# Side-chain changes in a minibinder against a Ligilactobacillus DUF4828 protein

The binder covers a surface of strands and loops on the DUF4828 domain-containing protein from Ligilactobacillus. This surface is chemically mixed, with arginines and acidic residues lying among tyrosines and leucines. The binder is a chain of 63 residues that meets it with two helices and the loop between them. All structures and outcomes described here come from computational prediction, and none has been measured.

Target sequence: MKLKRFGKRRPNLNRNKLRKLFRLNKKHPKQNNALPAIYSGNWKFIDERSSRTHHLLISSDLAISLDGRSLPGSVLNLSQKELVFLDTYGYHLRIDAVDAHPISVYDEADNRVYQLYAARPSNH

Starting binder: SIREEIESAIESLQQAIIDLIDFKAYIYQNIGPSKEAKKAMDTANEIISIFDEQIEELKELLQ

The two are predicted to dock like this:
Amino acid sequence: MKLKRFGKRRPNLNRNKLRKLFRLNKKHPKQNNALPAIYSGNWKFIDERSSRTHHLLISSDLAISLDGRSLPGSVLNLSQKELVFLDTYGYHLRIDAVDAHPISVYDEADNRVYQLYAARPSNH
Amino acid sequence: SIREEIESAIESLQQAIIDLIDFKAYIYQNIGPSKEAKKAMDTANEIISIFDEQIEELKELLQ
């Protein structure tokens, strides 16, 4: 065999040393754990023009569903005062919070601001 | 009467706004993202804004 075992030979540091380096390099900011909880939940808002109620579901990993449909996109900003989401159409959704409670959503696709309410104030 | 005709015009504009909202919902749900789809939805938003202004002007005549 003329080929050296170049690609198959690996140092033995891929066991514990690689896992240790992986953990040191994968330090995560712990301050982010509380921020998603501000926004996650079942919310509703009303479009007075059509008298329609819309349901906004935000999961704990900040996936967003509107009226039962997953909204493809990504979170651009997350803080105690706002969550900014960019959908794949290029429209922003900005949820504003006061005292760790979402109060409004700016929906750029509709060019409107809506008040947010809890969709289920009681499970019973 | 003139009042009844103004009210009928307002209702027609309100229905057109609802139809444009439904048009945007159809695009968002069924057509998928594109520059053309975004332009269509943005154009619908501009038309809705114009109709809202016309509704307010017509309502002023009822005062």
């Amino acid at each position: 065999m003329k080929l050296k075992r170049f690609g198959k030979r690996r140092p033995n540091l891929n066991r514990n040393k690689l896992r240790k380096l992986f953990r040191l390099n994968k330090k995560h900011p712990k301050q982010n754990n509380a921020l998603p909880a501000i926004y996650s939940g079942n919310w509703k808002f009303i479009d007075e023009r059509s008298s329609r109620t819309h349901h906004l579901l935000i999961s704990s990993d900040l996936a967003i569903s509107l009226d039962g449909r997953s909204l493809p996109g990504s979170v651009l900003n997350l803080s105690q005062k706002e969550l900014v989401f960019l959908d794949t159409y290029g429209y922003h959704l900005r949820i504003d919070a006061v005292d760790a409670h979402p109060i409004s959503v700016y929906d750029e696709a509709d060019n409107r601001v809506y008040q947010l309410y809890a969709a289920r104030p009681s499970n019973h | 009467s003139i009042r009844e005709e103004i009210e009928s015009a307002i209702e027609s504009l309100q229905q057109a706004i609802i139809d444009l909202i439904d048009f945007k919902a159809y695009i968002y749900q069924n057509i998928g993202p594109s520059k053309e789809a975004k332009k269509a939805m943005d154009t619908a938003n501009e038309i809705i804004s114009i109709f809202d202004e016309q509704i307010e002007e017509l309502k002023e005549l009822l005062q």

In the binder's first helix, Ile18 and Ile21 rest against target Ser50 and Arg49, while Asp22 and Lys24 form salt bridges with target Arg52 and Asp110. Binder Tyr28, the loop and the second helix gather around target Tyr89 and Tyr91. Each round alters the baseline, meaning the best design so far, and is judged against it.

## Round 1: K24M/I31L/M41W/N45Y

On this prediction, K24M/I31L/M41W/N45Y would weaken binding. In the baseline, binder Lys24 pairs with target Asp110, and both it and binder Asn45 hydrogen-bond to the backbone of target Ala109. Binder Met41 lies against target Tyr89 and Tyr91, while binder Ile31 only grazes Tyr89. The variant cannot be placed reliably. Lost polar bonds and added bulk are both plausible causes, but the changes cannot be separated, and the starting design is kept.

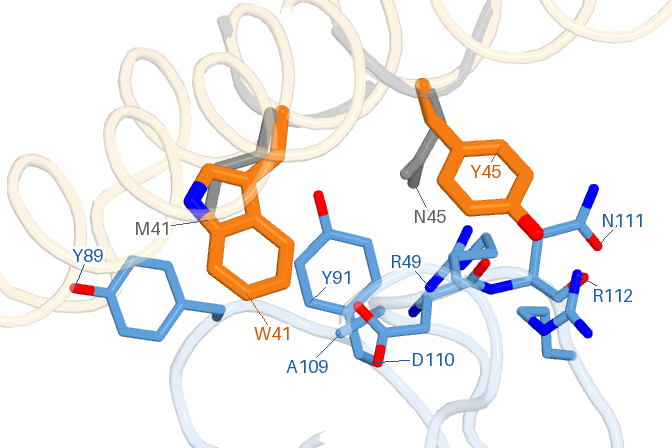
N45Y and M41W overlaid on the earlier pose near target Tyr89, Tyr91 and Ala109, with old side chains in gray, new ones in orange and target residues in blue. Only one of the repeated predictions is pictured each time, with dashes for its possible hydrogen bonds; the description keeps to bonds found in a majority of the models.

## Round 2: Q29W

When it comes to Q29W, predicted binding gets much better. Gln29, late in the binder's first helix, touches only target Arg69, whereas tryptophan spreads across target Leu66, Arg69, Ser70 and Leu71. Its broad ring probably helps by covering the leucines while offering a flat face to the arginine. The gain comes despite the loss of the hydrogen bond from binder Lys24 to target Ala109, and Trp29 enters the baseline.

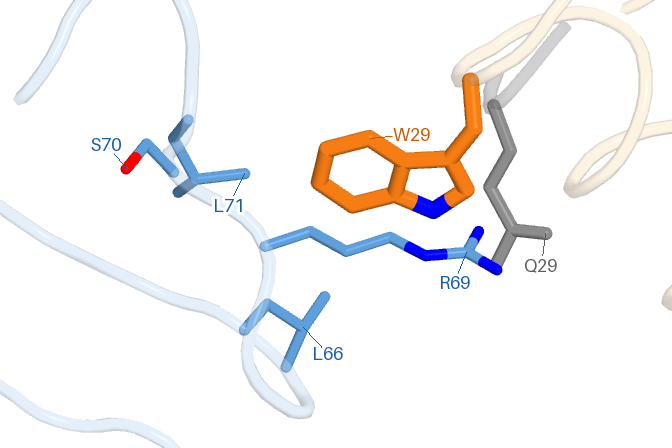
Q29W with target Leu66, Arg69, Ser70 and Leu71.

## Round 3: W29E

With W29E, the binder is predicted to hold the target far more loosely. Glutamate keeps contact with target Arg69 but gives up Leu66, Ser70 and Leu71, and no salt bridge appears despite the opposite charges. This suggests that the position depends more on nonpolar coverage than on charge pairing. Trp29 stays.

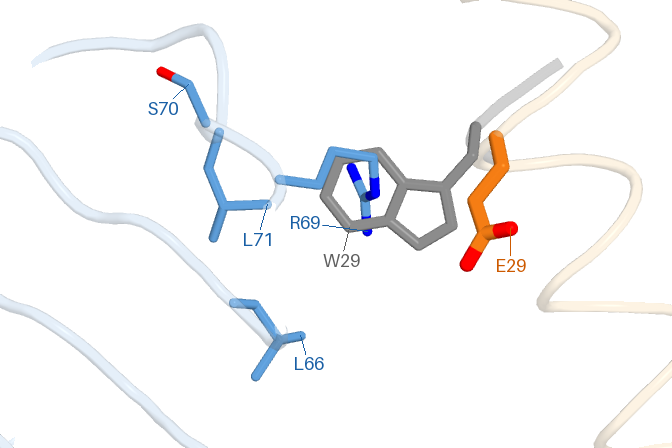
W29E with target Leu66, Arg69, Ser70 and Leu71.

## Round 4: D19A/Y26F/M41I/D52L

D19A/Y26F/M41I/D52L seems to help binding in the model. In the binder's second helix, Leu52 settles against target Arg49, where Asp52 had no stable partner, and Ile41 keeps methionine's contacts with target Tyr89 and Tyr91. First-helix positions 19 and 26 make no lasting contact before or after. Binder Lys24 now lies near target Arg49, a potentially repulsive pairing.

The new leucine contact may explain the gain, as may alanine's preference for helices, but no change is tested alone. All four are carried forward.

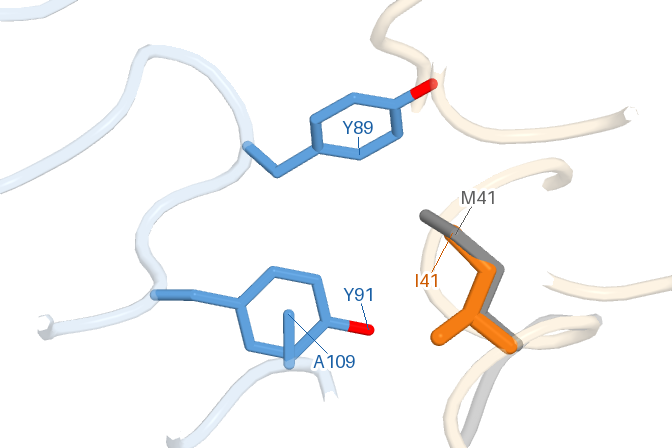
M41I with target Tyr89, Tyr91 and Ala109.

## Round 5: I21K/G32M/P33Q/I41W

In sum, I21K/G32M/P33Q/I41W is a large predicted setback. Beforehand, binder Ile21 rests on target Arg49, and binder Ile41 on target Tyr89 and Tyr91. In the binder's loop, the Gly32 backbone hydrogen-bonds to target Tyr89, and Pro33 lies against target Thr88 and Tyr89. No dependable arrangement emerges afterwards. Lysine may repel the arginine, tryptophan may crowd the tyrosines, or the loop may need glycine and proline for its shape. The baseline stands.

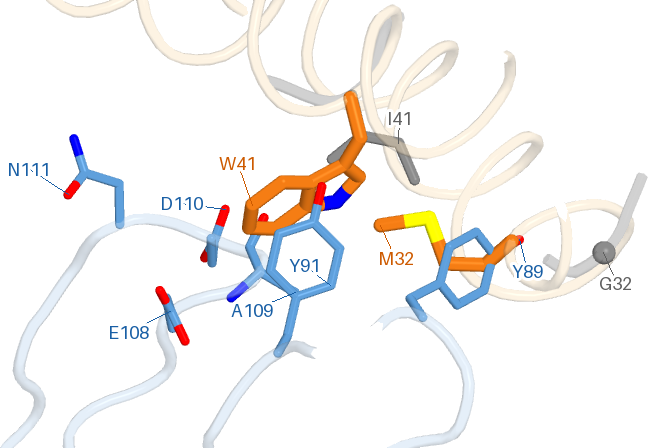
I41W and G32M overlaid on the earlier pose near target Tyr89, Tyr91 and Ala109.

## Round 6: L52I

On this prediction, L52I would make little difference to binding. Isoleucine touches target Arg49 as leucine does, although a baseline contact between binder Ile17 and that arginine disappears. Either branched nonpolar side chain appears to serve here, and Leu52 is retained.

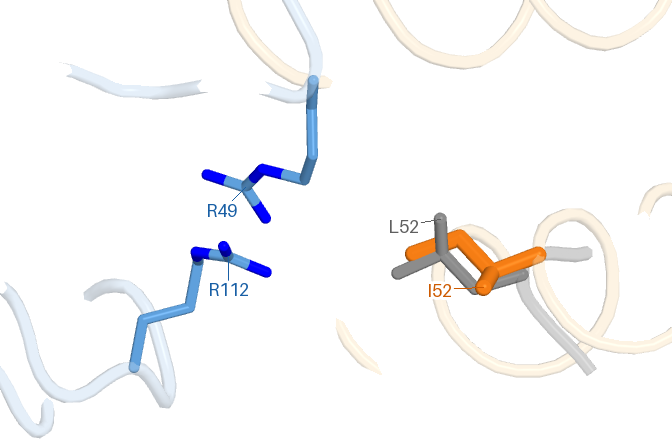
L52I with target Arg49 and Arg112.

## Round 7: K38F

As for K38F, modelled binding gets much worse. Lys38, in the binder's second helix, lies against target Tyr89 and Tyr91 and makes a backbone hydrogen bond to the latter. An aromatic ring might seem suited to these neighbours, yet the variant has no well-defined position on the target. A slender, flexible chain may fit where a rigid ring cannot, or the charge may matter. Lys38 remains.

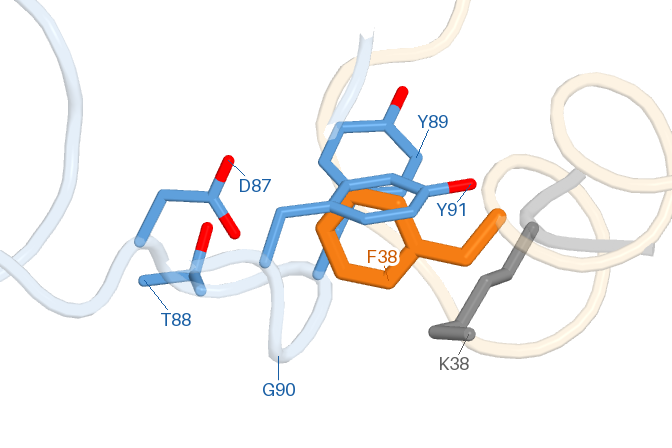
K38F overlaid on the earlier pose near target Asp87, Tyr89 and Tyr91.

## Round 8: K24L

Carrying K24L, the binder is expected to bind far more loosely. Binder Lys24 forms a salt bridge with target Asp110 while sitting near the like charge of target Arg49. Leucine removes both attraction and repulsion, and the model no longer settles on a complex. The salt bridge seems to outweigh any cost of the nearby arginine, and the change is dropped.

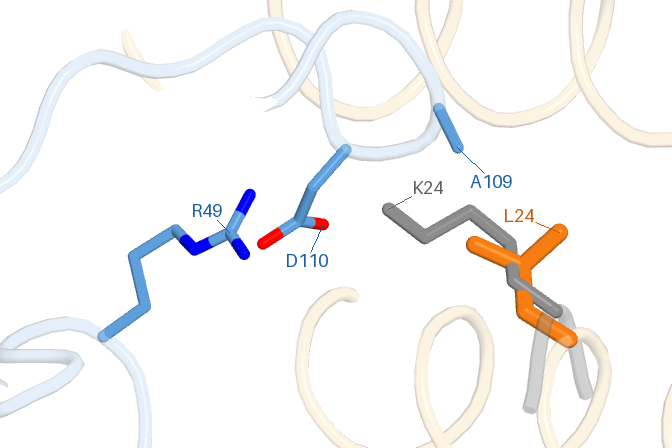
K24L overlaid on the earlier pose near target Arg49, Ala109 and Asp110.

## Round 9: Y28L/W29I/G32I/N45M

Y28L/W29I/G32I/N45M appears to hurt predicted binding severely. Binder Tyr28 ordinarily nestles against target Leu71, Asp87 and Tyr89, with a hydrogen bond to Asp87 and a backbone one to Tyr89. Binder Trp29 covers the neighbouring leucine patch, Gly32 bonds to target Tyr89, and Asn45 engages target Ala109 and Asn111.

The variant's placement is too uncertain to interpret. Smaller aliphatic side chains probably cannot replace the two rings, although the changes at 32 and 45 may contribute as well. None is kept.

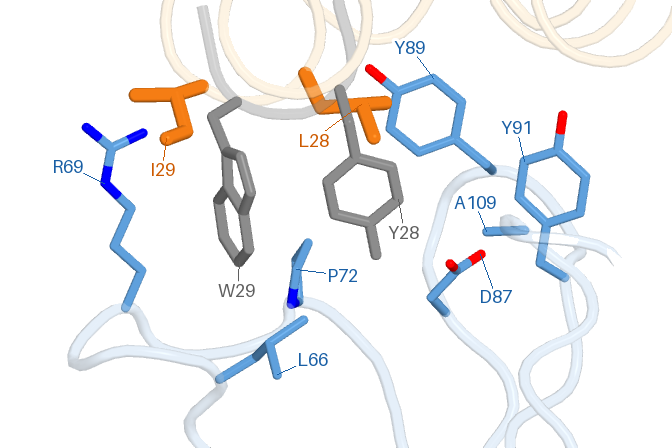
W29I and Y28L overlaid on the earlier pose near target Leu66, Arg69, Asp87 and Tyr89.

## Round 10: K24Y

K24Y amounts to a major setback in the model. Tyrosine can donate a hydrogen bond, but it cannot reproduce the salt bridge from binder Lys24 to target Asp110, and no trustworthy pose results. Together with K24L, this points to a need for charge, though the ring's bulk may also interfere. The baseline is unchanged.

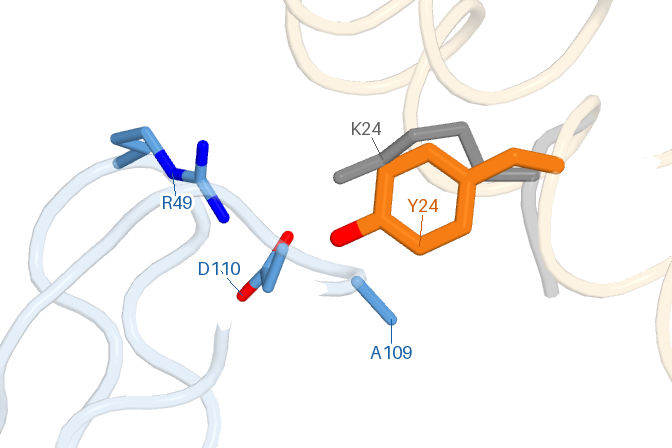
K24Y overlaid on the earlier pose near target Arg49, Ala109 and Asp110.

## Round 11: I21E/G32E/K38R/N45Q

By this calculation, I21E/G32E/K38R/N45Q would make binding much weaker. The binder residues replaced span the interface: Ile21 meets target Arg49, Gly32 and Lys38 meet target Tyr89, and Asn45 bonds to target Ala109. Glutamate at 21 could in principle pair with the arginine, and K38R and N45Q are conservative, yet the binder finds no clear seat. The cause cannot be assigned, although every variant that replaces Gly32, always alongside other changes, fares badly. The set is discarded.

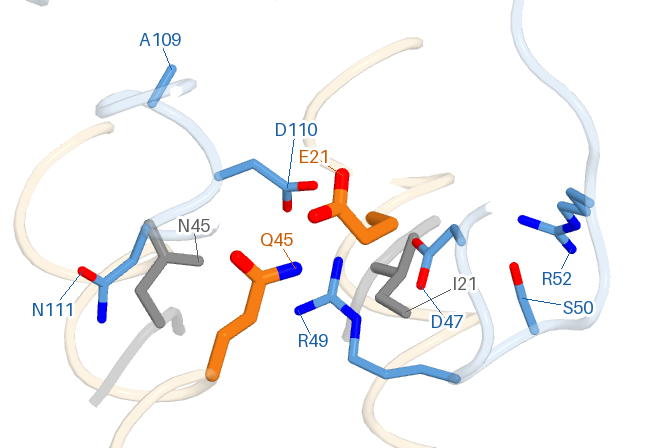
I21E and N45Q overlaid on the earlier pose near target Arg49, Ala109 and Asn111.

## Round 12: K24N

In the case of K24N, computed binding gets far worse. Asparagine is polar but short and neutral, so it cannot form the salt bridge to target Asp110, and the complex is again poorly defined. Aliphatic, aromatic and amide replacements all fail, which suggests that binder position 24 needs lysine's positive charge, perhaps together with its reach. Lys24 is kept.

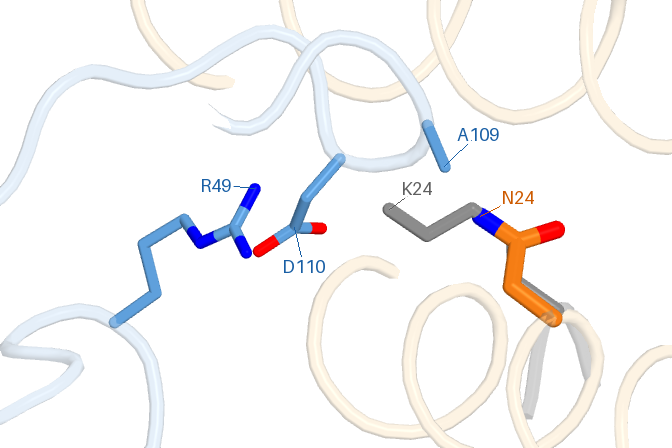
K24N overlaid on the earlier pose near target Arg49, Ala109 and Asp110.

## Round 13: I21Y

With I21Y, the binder is modelled as gripping the target much more loosely. Tyrosine keeps isoleucine's contact with target Arg49 and also reaches Ser50. However, binder Ile17 loses target Arg49, binder Ile18 loses target Ser50, and binder Lys24 is no longer close to Arg49. The larger ring probably gains its contact by displacing its neighbours from the target, and Ile21 stays.

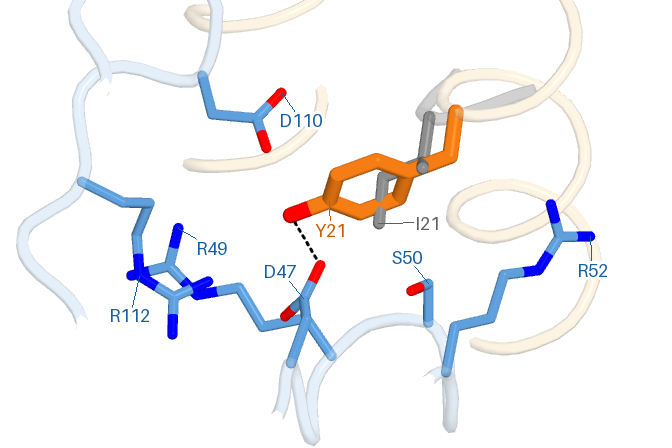
I21Y with target Asp47, Arg49, Ser50 and Arg52.

## Round 14: N30D

N30D seems neutral for predicted binding. Asn30, near the end of the binder's first helix, has no regular partner, whereas aspartate forms a salt bridge with target Arg69. The contacts do not explain why this brings no benefit, though an exposed ion pair may barely repay the cost of shedding water. The change is not adopted.

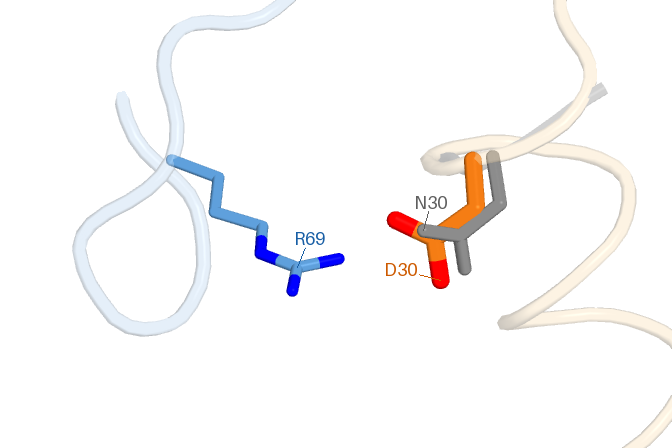
N30D with target Arg69.

## Round 15: I18V/A37G/N45S/I48Q

Overall, I18V/A37G/N45S/I48Q is a predicted setback. Binder Val18 still meets target Ser50, and second-helix positions 37 and 48 continue only to brush target Tyr89 and Arg49. Binder Ser45 loses asparagine's hydrogen bond to target Ala109 and scarcely reaches Asn111. Elsewhere, binder Tyr28 loses its backbone bond to target Tyr89 and binder Leu52 leaves target Arg49, although binder Lys24 gains a bond to the backbone of target Asp110.

The shorter side chain at 45 or a helix loosened by glycine could be responsible, but neither is isolated. The baseline holds.

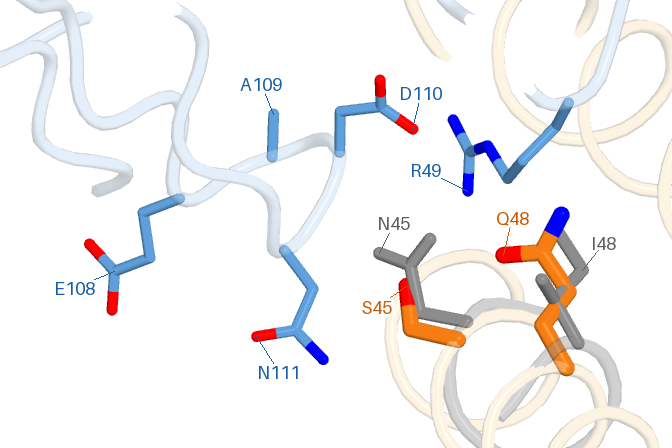
N45S and I48Q with target Arg49, Ala109, Asp110 and Asn111.

## Round 16: D22I

On this prediction, D22I would greatly weaken binding. Binder Asp22 forms a salt bridge with target Arg52, whereas isoleucine finds no consistent contact. The binder shifts on the target, and its Tyr28 loses the backbone hydrogen bond to target Tyr89. The ion pair therefore seems to help position the first helix, and Asp22 is retained.

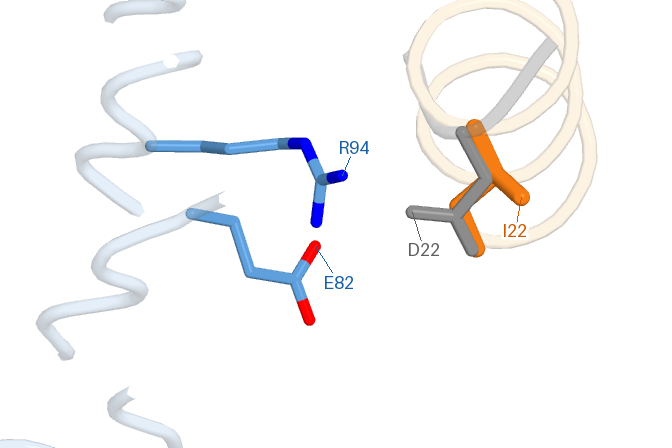
D22I, with the earlier binder overlaid on the new pose and target Glu82 and Arg94 drawn.

## The resulting design: D19A/Y26F/Q29W/M41I/D52L

The best design is the baseline established in round 4, which combines Q29W with D19A/Y26F/M41I/D52L. It is predicted to bind far better than the starting design, and its interface is modelled with confidence.

Final binder: SIREEIESAIESLQQAIIALIDFKAFIYWNIGPSKEAKKAIDTANEIISIFLEQIEELKELLQ

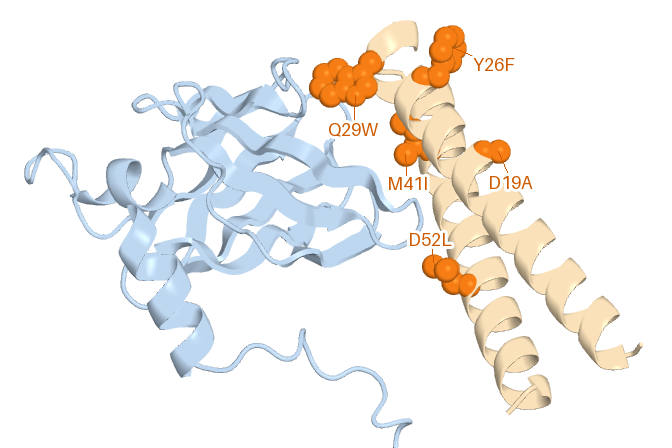
The whole final complex, with the target in pale blue, the binder in pale orange and the side chains that differ from the start as orange spheres.

## What the target asks of a binder

The predictions favor a broad aromatic side chain at binder position 29, where tryptophan covers target Leu66, Arg69, Ser70 and Leu71. They also favor an acid at 22 facing target Arg52 and a lysine at 24 facing target Asp110. An extra salt bridge from position 30 to target Arg69 adds no evident benefit. Against target Arg49, branched nonpolar residues do well, with isoleucine at binder position 21 and either leucine or isoleucine at 52.

Around target Tyr89 and Tyr91, the favored binder keeps Tyr28, the Gly32 and Pro33 loop, Lys38, Ile41 and Asp42, with Asn45 bonding to target Ala109 nearby. Of these, only Lys38 is tested alone, so the case for the others rests on their contacts or on combined changes.

The predictions argue against neutral replacements at binder positions 22 and 24, aromatic rings at 21 and 38, and glutamate at 29. More tentatively, they also discourage tryptophan at 41 and the replacement of the loop's glycine.